Questions about a small helical binder and a greasy, charge-rimmed site

How does a small protein hold on to a surface that is greasy in the middle and charged around the edge? That is the problem posed by this target, an ArsR family transcriptional regulator from Alphaproteobacteria, a member of a family of DNA-binding repressors. None of what follows was measured: the structures are predicted, and each verdict on binding is a calculation drawn from how a structure prediction model rated the interface. Whether any of these designs really binds is unknown.

The target's sequence, which may be one domain of the protein: MSASSELESGQLPRQLAEDIVYDDNSSAADALPNSAEVAKPINVEEATLFLRALSNENRLALLTLLQAGEQPVTALADQLNLRQPAVSQQLGRLREANLVEYRREGKTVFYRLASNRVREFLPLIKDHFTRQD
The 78-residue minibinder that serves as the first incumbent: SEEEEEENEEKNAKIGKRLVKLLMKLLGVEMDEFGKEFLRRVDKSKSVDEILELFEEFLEEEGFEDDKFDIHMRALRQ

Co-folded model of the target and the binder:
């Protein structure tokens, strides 16, 4: 109850909120390609960053929740039973890895998957983790 | 708390190990002596950072070329 109330004004990290607004403008200027070019090769550095981003229980859970569509930070935090600043921090790491993106609608920040690579990889992770390989 | 942070670190390392094994499968890496030694080192790792260092070293030693990794990742998109 109180955690939701605090995030409406003072609990949202100032740096995250400002980064979201500024990154939103920056992302619009450098928007990800929506064409077939998005299927570009990945190099060693990108493979390592991809592995780093996925090697976290909370980040994997966030990505899994976002498979169903974009969601506000408050809903993600509620579903994971985590505090919103902790969720925002992990979403920031996913954004740095270009796996998610956000948009702001009024005072609400919505996150969604930004990478077809992760969208297709998550089912394989789920299969792999449920098998004894 | 500290106990929670320790559990997260161990869980993340376990996740990293399993992801590395999945990626090796997807890359079509044959289990020669180099690959087996790499996996032994990964299995002994206690942190994600250590696993990532090993993975980067592995990709460099394999003579990693972008097309090899991309070919398998493209197959995932079908």
């Amino acid at each position: 109850m109180s955690a939701s109330s605090e995030l409406e004004s003072g609990q949202l990290p100032r740096q995250l909120a400002e980064d979201i607004v500024y990154d939103d403008n920056s992302s619009a200027a450098d928007a990800l390609p929506n064409s077939a070019e998005v299927a570009k090769p990945i190099n060693v550095e990108e493979a390592t960053l991809f592995l780093r981003a996925l090697s976290n229980e909370n980040r994997l859970a966030l990505l899994t929740l976002l498979q169903a569509g974009e969601q506000p930070v408050t809903a993600l935090a509620d579903q994971l039973n985590l505090r919103q600043p902790a969720v925002s921090q992990q979403l920031g790491r996913l954004r740095e890895a270009n796996l998610v993106e956000y948009r702001r609608e009024g005072k609400t920040v919505f996150y969604r998957l930004a990478s077809n690579r992760v969208r297709e990889f998550l089912p394989l992770i789920k299969d792999h983790f449920t098998r004894q390989d | 708390s500290e106990e929670e942070e320790e559990e997260n670190e161990e869980k993340n390392a376990k996740i990293g190990k399993r992801l590395v094994k999945l990626l090796m499968k997807l890359l079509g890496v044959e289990m020669d002596e180099f690959g087996k030694e790499f996996l032994r080192r990964v299995d002994k790792s206690k942190s994600v950072d250590e696993i990532l260092e090993l993975f980067e070293e592995f990709l460099e030693e394999e003579g990693f070329e972008d097309d090899k990794f991309d070919i398998h990742m493209r197959a995932l998109r079908q």

What does the site offer? The target's Leu51, Leu54, Phe121, Leu124, Ile125 and Phe129 form an oily surface. Around them lie polar Ser55 and Asn56, acidic Glu57 and Glu120, and basic Arg52 and Arg117. The binder's first helix lays Ile15, Leu19, Leu22, Leu23 and Leu26 against the oily part, with Asn12 beside the target's Ser55 and Asn56. Its third helix brings Leu52 and Phe55 to the target's Leu51, and its fourth helix and the loop before it cover another edge. Each variant below is compared with the incumbent, the best design so far.

I wonder if you could help me understand the effect of leucine in place of Gly16 and arginine in place of Lys21, both on the first helix, on how well the binder recognises the target.
Prediction: Recognition improves, plainly. Gly16 only grazes the target's Leu51 and Ser55, whereas Leu16 packs on Leu51. Lys21 has no steady contact, and Arg21 merely brushes the target's His128. The likely reason is the added greasy side chain against a greasy neighbour, though the edits are not separated and the pose shifts. Both are carried forward.

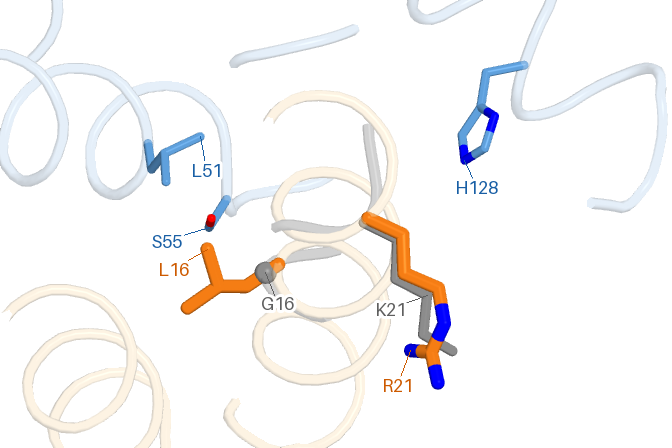
Close-up of leucine in place of Gly16 and arginine in place of Lys21, old side chains gray and new ones orange, with the target's Leu51, Ser55 and His128 in blue. In every panel, a dashed line is a polar contact in that particular model; the discussion ignores those that don't recur across predictions.

Does a variant with glutamine in place of Glu5, leucine in place of Arg18 and tryptophan in place of Leu27, all on the first helix, impair binding of this binder to the target?
Prediction: Yes, binding is impaired. Arg18's side chain hydrogen-bonds to the backbone of the target's Phe129, and its own backbone bonds to His128; Leu18 keeps only the packing on Phe129. Trp27 leans on the binder's own Leu16, and residue 5 touches nothing either way. Losing a polar side chain's hydrogen bond is a plausible cause, but three edits came together. The incumbent stays.

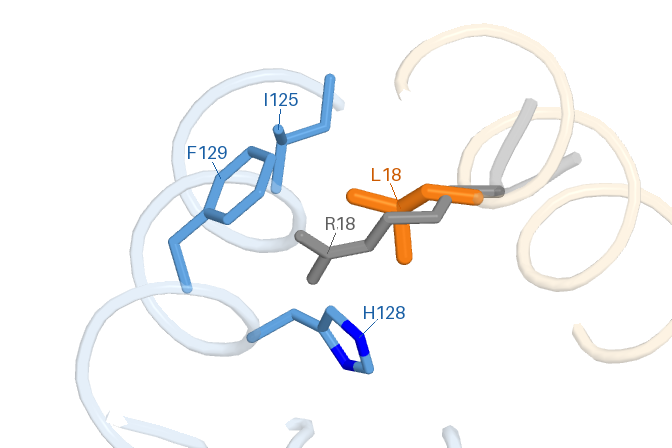
Close-up of leucine in place of Arg18, with the target's Ile125, His128 and Phe129.

I'm worried that alanine in place of Glu5, arginine in place of Leu23 and tryptophan in place of Asp49 might wreck binding. Should I be?
Prediction: Yes, binding is expected to worsen by a large margin. In the incumbent, Leu23 packs on the target's Leu51, and Asp49, on the third helix, forms a salt bridge with the target's Arg52. The model finds no placement for the variant that it trusts, so its new contacts cannot be read. A charged side chain facing Leu51 and the loss of Asp49's charge could both contribute. None of the three edits is kept.

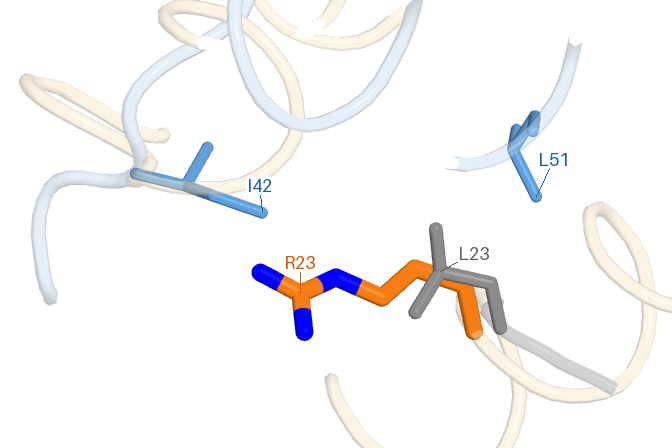
Close-up of arginine in place of Leu23, with the target's Ile42 and Leu51.

Does serine in place of Asn12, with phenylalanine in place of Leu27, leave the binding affinity of the binder intact?
Prediction: No, affinity drops. Asn12 packs on the target's Ser55 and Asn56, while Ser12 makes a hydrogen bond to the backbone of Ser55 and loses the packing. Residue 27 has no steady target contact before or after. The smaller side chain may simply cover less of this polar corner, although the pose also shifts. The incumbent is unchanged.

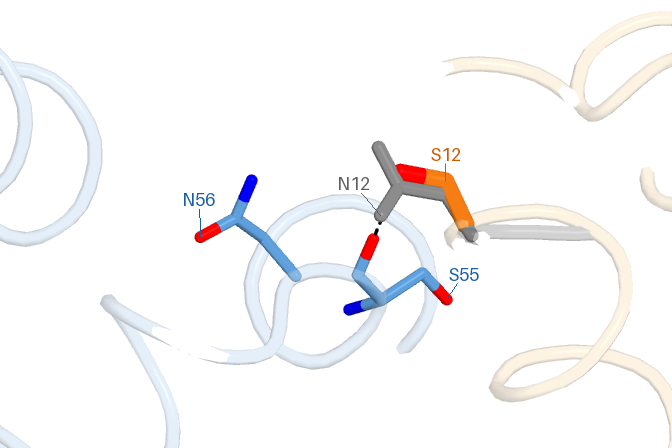
Close-up of serine in place of Asn12, with the target's Ser55 and Asn56.

Does a variant with methionine in place of Leu23, lysine in place of Glu56 and alanine in place of Gly63 make this binder a better binder?
Prediction: Yes, it does, by a plain margin. Leu23 reaches only the target's Leu51; Met23 packs on Phe50, Leu51 and Phe121. On the third helix, Lys56 keeps the contact Glu56 had with the target's Val44, and loop residue 63 touches nothing in either form. Methionine's long, greasy side chain probably suits this oily patch, but the share owed to each edit is unknown. All three join the incumbent.

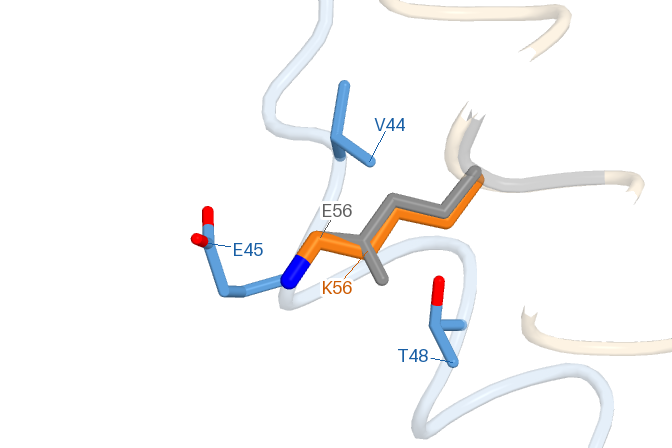
Close-up of lysine in place of Glu56, with the target's Val44, Glu45 and Thr48.

I wonder if you could help me understand the effect of tyrosine in place of Asn12, combined with asparagine in place of Leu52, on how well the binder recognises the target.
Prediction: Recognition suffers badly. Asn12 packs on the target's Ser55 and Asn56, and Leu52, on the third helix, packs on Thr48 and Arg52. With both changed, no reliable placement emerges. Tyrosine's bulk and asparagine's polarity are each reasonable suspects, and nothing here tells them apart. The incumbent stands.

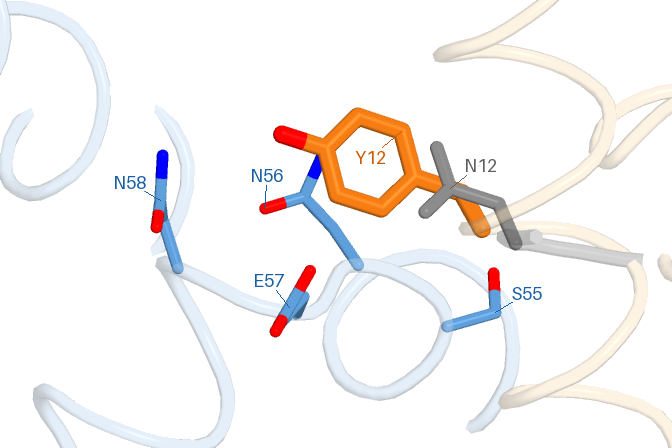
Close-up of tyrosine in place of Asn12, with the target's Ser55, Asn56, Glu57 and Asn58.

Does tyrosine in place of Ile15, along with proline in place of Phe69, impair binding of this binder to the target?
Prediction: Yes, and severely. Ile15 packs on the target's Ser55, Asn56, Glu57 and Phe129; Tyr15 holds only Glu57 and Phe129. On the fourth helix, Phe69 packs on the target's Arg117, and Pro69 has no steady contact. Proline also tends to disrupt helices, so either edit could be responsible. Arg18 gains a salt bridge with the target's Asp133 but gives up its side chain's bond to the Phe129 backbone. Neither edit is kept.

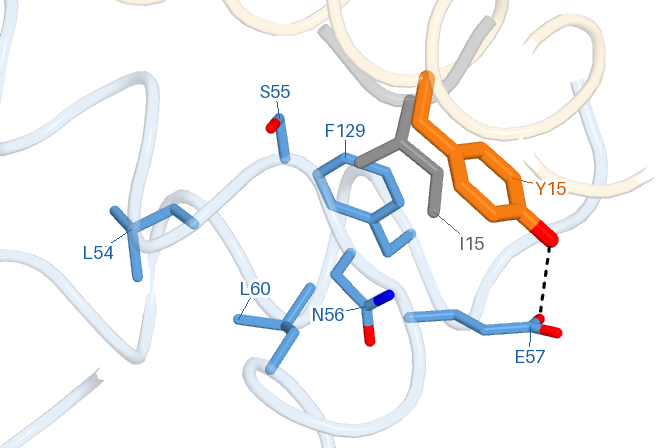
Close-up of tyrosine in place of Ile15, with the target's Leu54, Ser55, Asn56, Glu57, Leu60 and Phe129.

I'm worried that arginine in place of Ile15 and phenylalanine in place of Leu16 might wreck binding. Should I be?
Prediction: Yes, binding is predicted to worsen greatly. Ile15 touches the target's Ser55, Asn56, Glu57 and Phe129, and its neighbour Leu16 packs on Leu51 and Ser55. The variant has no pose the model trusts, so what replaces those contacts is unclear. A long charged side chain in a snug, partly greasy spot is one likely fault; the bulkier Phe16 may be another. The incumbent remains.

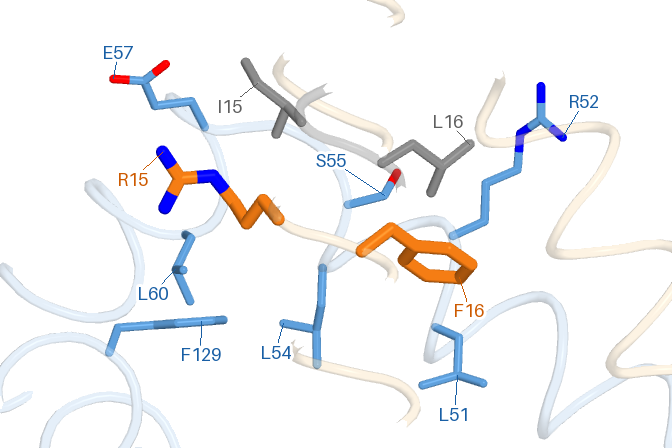
Close-up of arginine in place of Ile15 and phenylalanine in place of Leu16, with the target's Leu51, Arg52, Leu54, Ser55, Glu57, Leu60 and Phe129.

Does a variant with glutamate in place of Phe64, phenylalanine in place of His72 and isoleucine in place of Met73 leave the binding affinity of the binder intact?
Prediction: No, affinity drops. Phe64, in the loop before the fourth helix, packs on the target's Ile42 and pairs with it backbone to backbone; Glu64 does neither. Met73 packs on the target's Phe121, but Ile73 only grazes Asn43, and Phe72 just skims Ala47. Trading greasy contact for a charge at residue 64 probably hurts, though the edits are not isolated. All three are dropped.

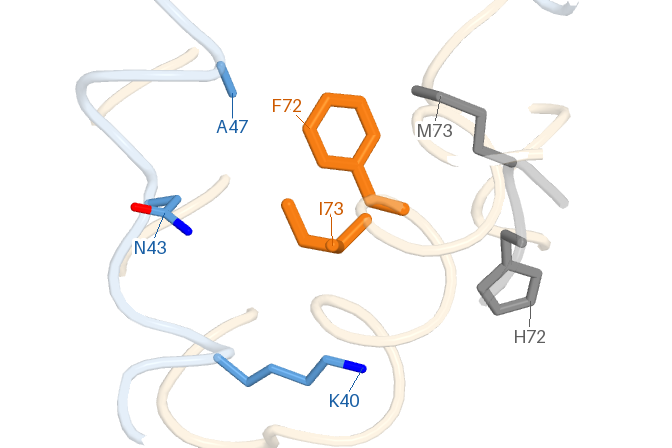
Close-up of isoleucine in place of Met73 and phenylalanine in place of His72, with the target's Lys40, Asn43 and Ala47.

Does aspartate in place of Glu5, plus isoleucine in place of Leu19, make this binder a better binder?
Prediction: No, a worse one. Asp5 gains a salt bridge with the target's Arg93. Leu19 packs on the target's Leu54, Ile125 and Phe129; Ile19 keeps Leu54 and Phe129 but exchanges Ile125 for Phe121. On paper little is lost, so the contacts do not explain the result. The incumbent keeps Glu5 and Leu19.

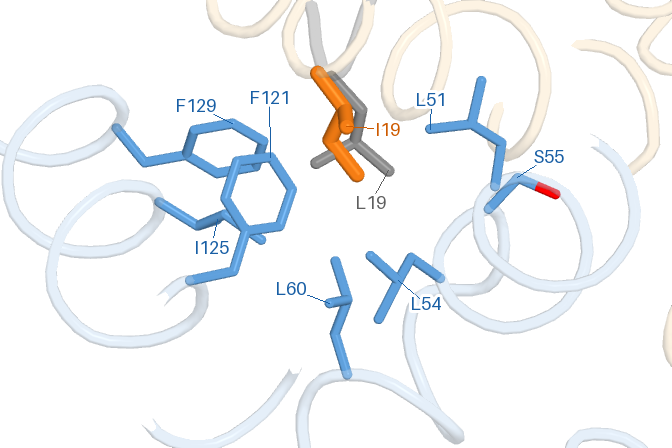
Close-up of isoleucine in place of Leu19, with the target's Leu51, Leu54, Ser55, Leu60, Phe121, Ile125 and Phe129.

I wonder if you could help me understand the effect of arginine in place of Glu60 and glycine in place of Glu65 on how well the binder recognises the target.
Prediction: Recognition looks essentially the same. Arg60, on the third helix, still packs on the target's Val44 and adds a salt bridge with Glu45. In the loop, Gly65 loses Glu65's light touches on the target's Lys40, Pro41 and Ile42. A gain and a loss may offset each other, but that is a guess. With no clear advantage, neither edit is adopted.

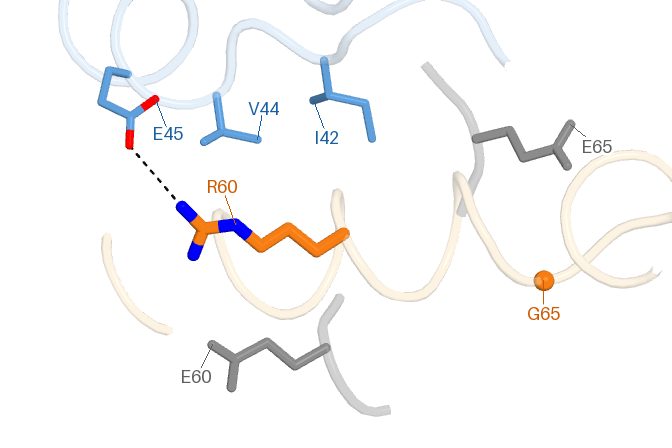
Close-up of arginine in place of Glu60 and glycine in place of Glu65, with the target's Ile42, Val44 and Glu45.

Does a variant with lysine in place of Glu60, phenylalanine in place of His72 and serine in place of Ala75 impair binding of this binder to the target?
Prediction: Yes, binding is impaired. Lys60 still packs on the target's Val44, but shows no salt bridge. On the fourth helix, Phe72 now packs on the target's Phe50 and Phe121, and Ser75 on Arg117. Elsewhere Leu22 loses the target's Leu124 as the pose shifts. Contacts are mostly gained, so they do not account for the decline. The incumbent holds.

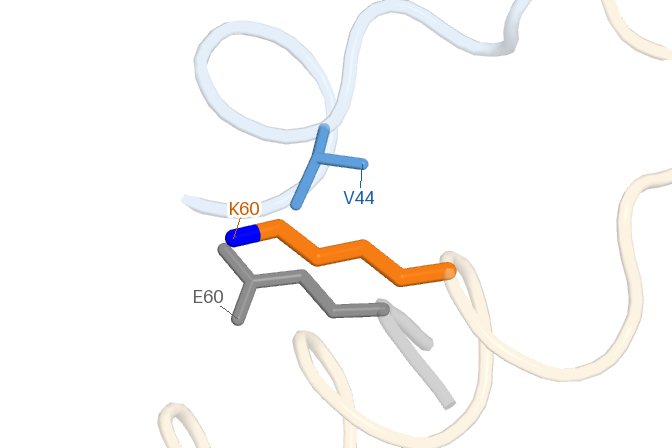
Close-up of lysine in place of Glu60, with the target's Val44.

I'm worried that aspartate in place of Asn12, valine in place of Leu52 and glutamine in place of Glu65 might wreck binding. Should I be?
Prediction: Yes, binding is predicted to worsen, though not drastically. Asp12 keeps its packing on the target's Ser55 and Asn56 and even hydrogen-bonds to Asn56. Val52 holds Arg52 but loses Thr48, and Gln65 loses the faint loop contacts. Valine's smaller side chain may fill less space, but the three edits cannot be untangled. None is carried forward.

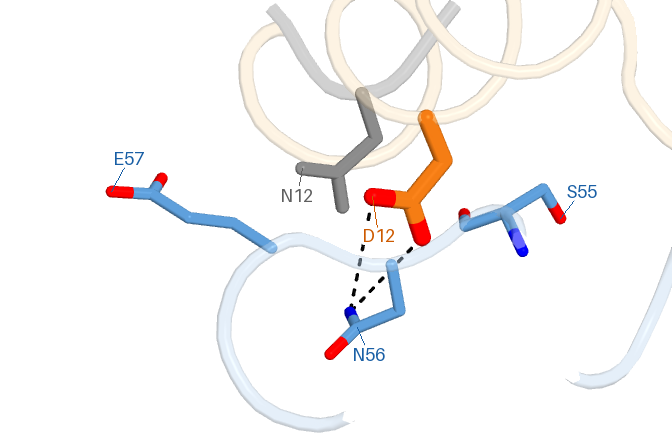
Close-up of aspartate in place of Asn12, with the target's Ser55, Asn56 and Glu57.

Does a variant with alanine in place of Leu19, lysine in place of Arg21 and asparagine in place of Leu22 leave the binding affinity of the binder intact?
Prediction: No, affinity drops sharply. Leu19's firm packing on the target's Leu54, Ile125 and Phe129 fades to light touches with Ala19. Asn22 hydrogen-bonds to the backbone of the target's Ile125 but loses Phe121 and Leu124. Arg18 loses both its hydrogen bonds as well. Removing greasy bulk at two central positions is the likely reason, with their shares unresolved. The incumbent stays.

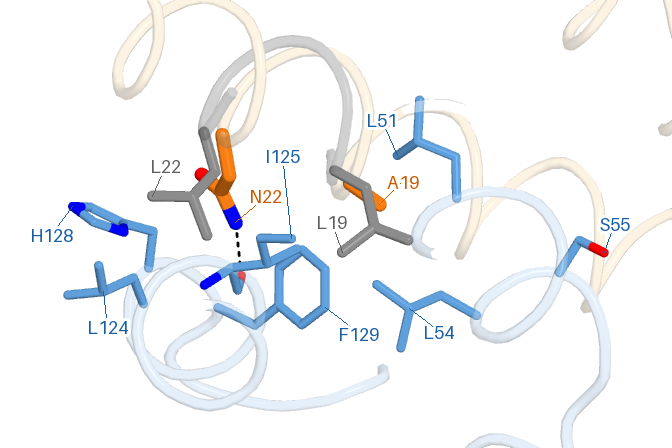
Close-up of asparagine in place of Leu22 and alanine in place of Leu19, with the target's Leu51, Leu54, Ser55, Leu124, Ile125, His128 and Phe129.

Does glutamine in place of Asn12, with aspartate in place of Val48, make this binder a better binder?
Prediction: No, a worse one. Gln12 only skims the target's Ser55 and Asn56, where Asn12 packs on them. On the third helix, Asp48 grazes the target's Arg52 and Ser55 just as Val48 does. The weaker fit at residue 12 may matter, but the second edit cannot be ruled out. Both are set aside.

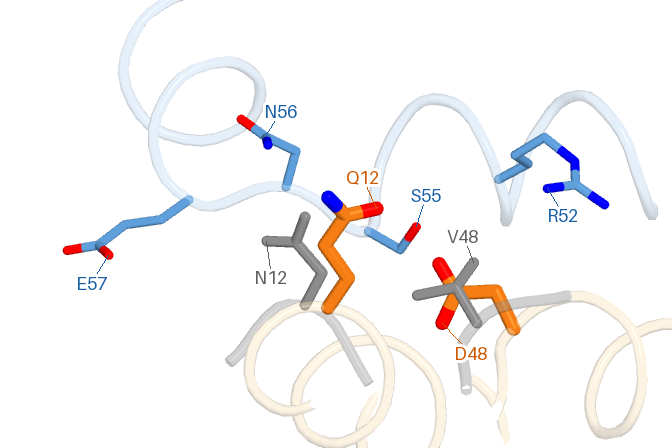
Close-up of glutamine in place of Asn12 and aspartate in place of Val48, with the target's Arg52, Ser55, Asn56 and Glu57.

I wonder if you could help me understand the effect of glycine in place of Leu22, together with tyrosine in place of Phe55, on how well the binder recognises the target.
Prediction: Recognition suffers badly. Leu22 packs on the target's Phe121, Leu124, Ile125 and His128; Gly22 barely meets His128. Tyr55, on the third helix, still packs on the target's Leu51 as Phe55 does. Glycine, with no side chain to offer, probably leaves the oily patch uncovered, though the paired edit leaves some doubt. The incumbent is unchanged.

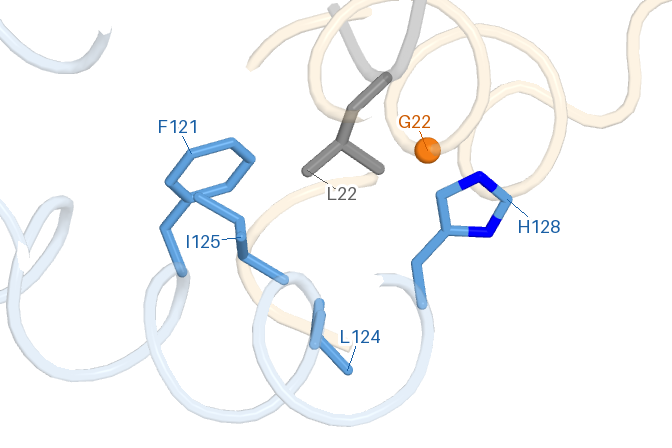
Close-up of glycine in place of Leu22, with the target's Phe121, Leu124, Ile125 and His128.

Does arginine in place of Ile15, with methionine in place of Lys56, impair binding of this binder to the target?
Prediction: Yes, by a large margin. Ile15 packs on the target's Ser55, Asn56, Glu57 and Phe129, and Lys56 on Val44. The model again offers no dependable pose. This is the second variant with Arg15 to end this way, each with a different partner, which makes a charged side chain here the likelier problem without proving it. Neither edit is kept.

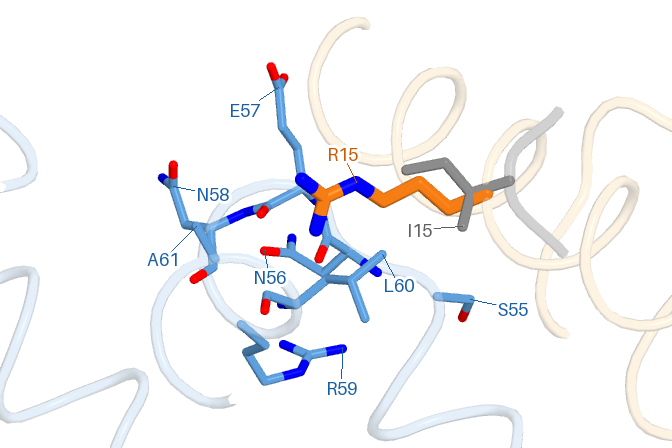
Close-up of arginine in place of Ile15, with the target's Ser55, Asn56, Glu57, Asn58, Arg59, Leu60 and Ala61.

Which design comes out on top? The last incumbent, predicted to be far better than the start, carries Leu16, Arg21, Met23, Lys56 and Ala63: SEEEEEENEEKNAKILKRLVRLMMKLLGVEMDEFGKEFLRRVDKSKSVDEILELFKEFLEEEAFEDDKFDIHMRALRQ

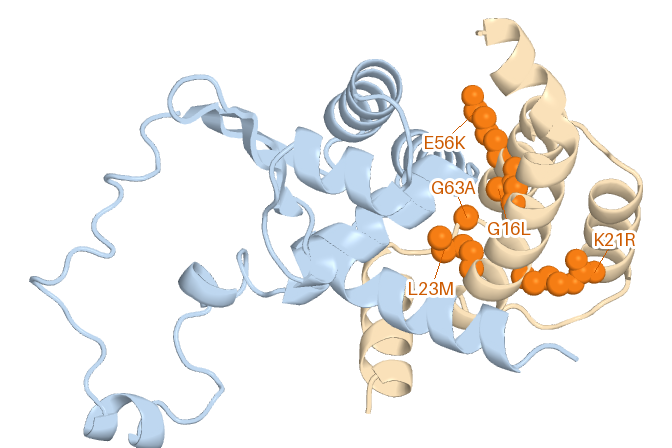
The whole final complex, with the target pale blue, the binder pale orange, and the side chains that differ from the start shown as orange spheres.

So what does this target want from a binder? The predictions favor a first helix that is greasy where it meets the target's oily surface: isoleucine at 15, leucine at 16, 19, 22 and 26, and methionine at 23. Shrinking 19 and 22 together, or emptying 22 alongside another edit, goes with large predicted losses, as does arginine at 15 or 23. Even isoleucine at 19 appears in a worse variant, so shape may count as well as greasiness.

Which polar positions matter? Asparagine at 12 suits the target's Ser55 and Asn56 better than any variant carrying serine, tyrosine, aspartate or glutamine there, though each had a companion edit. Arginine at 18 is worth keeping for its hydrogen bond to the Phe129 backbone, and aspartate at 49 for its salt bridge with the target's Arg52; both lessons rest on mixed variants.

What about the other edge? Leucine at 52 and phenylalanine at 55, 64 and 69 supply greasy contact, and methionine at 73 reaches the target's Phe121. Position 60 seems more forgiving, since arginine there, paired with a loop edit, changes little. What the predictions advise against is charge facing the oily patch, lost bulk at its centre, proline within the fourth helix, and trust in a new contact merely because it appears: several variants gain contacts and still fare worse.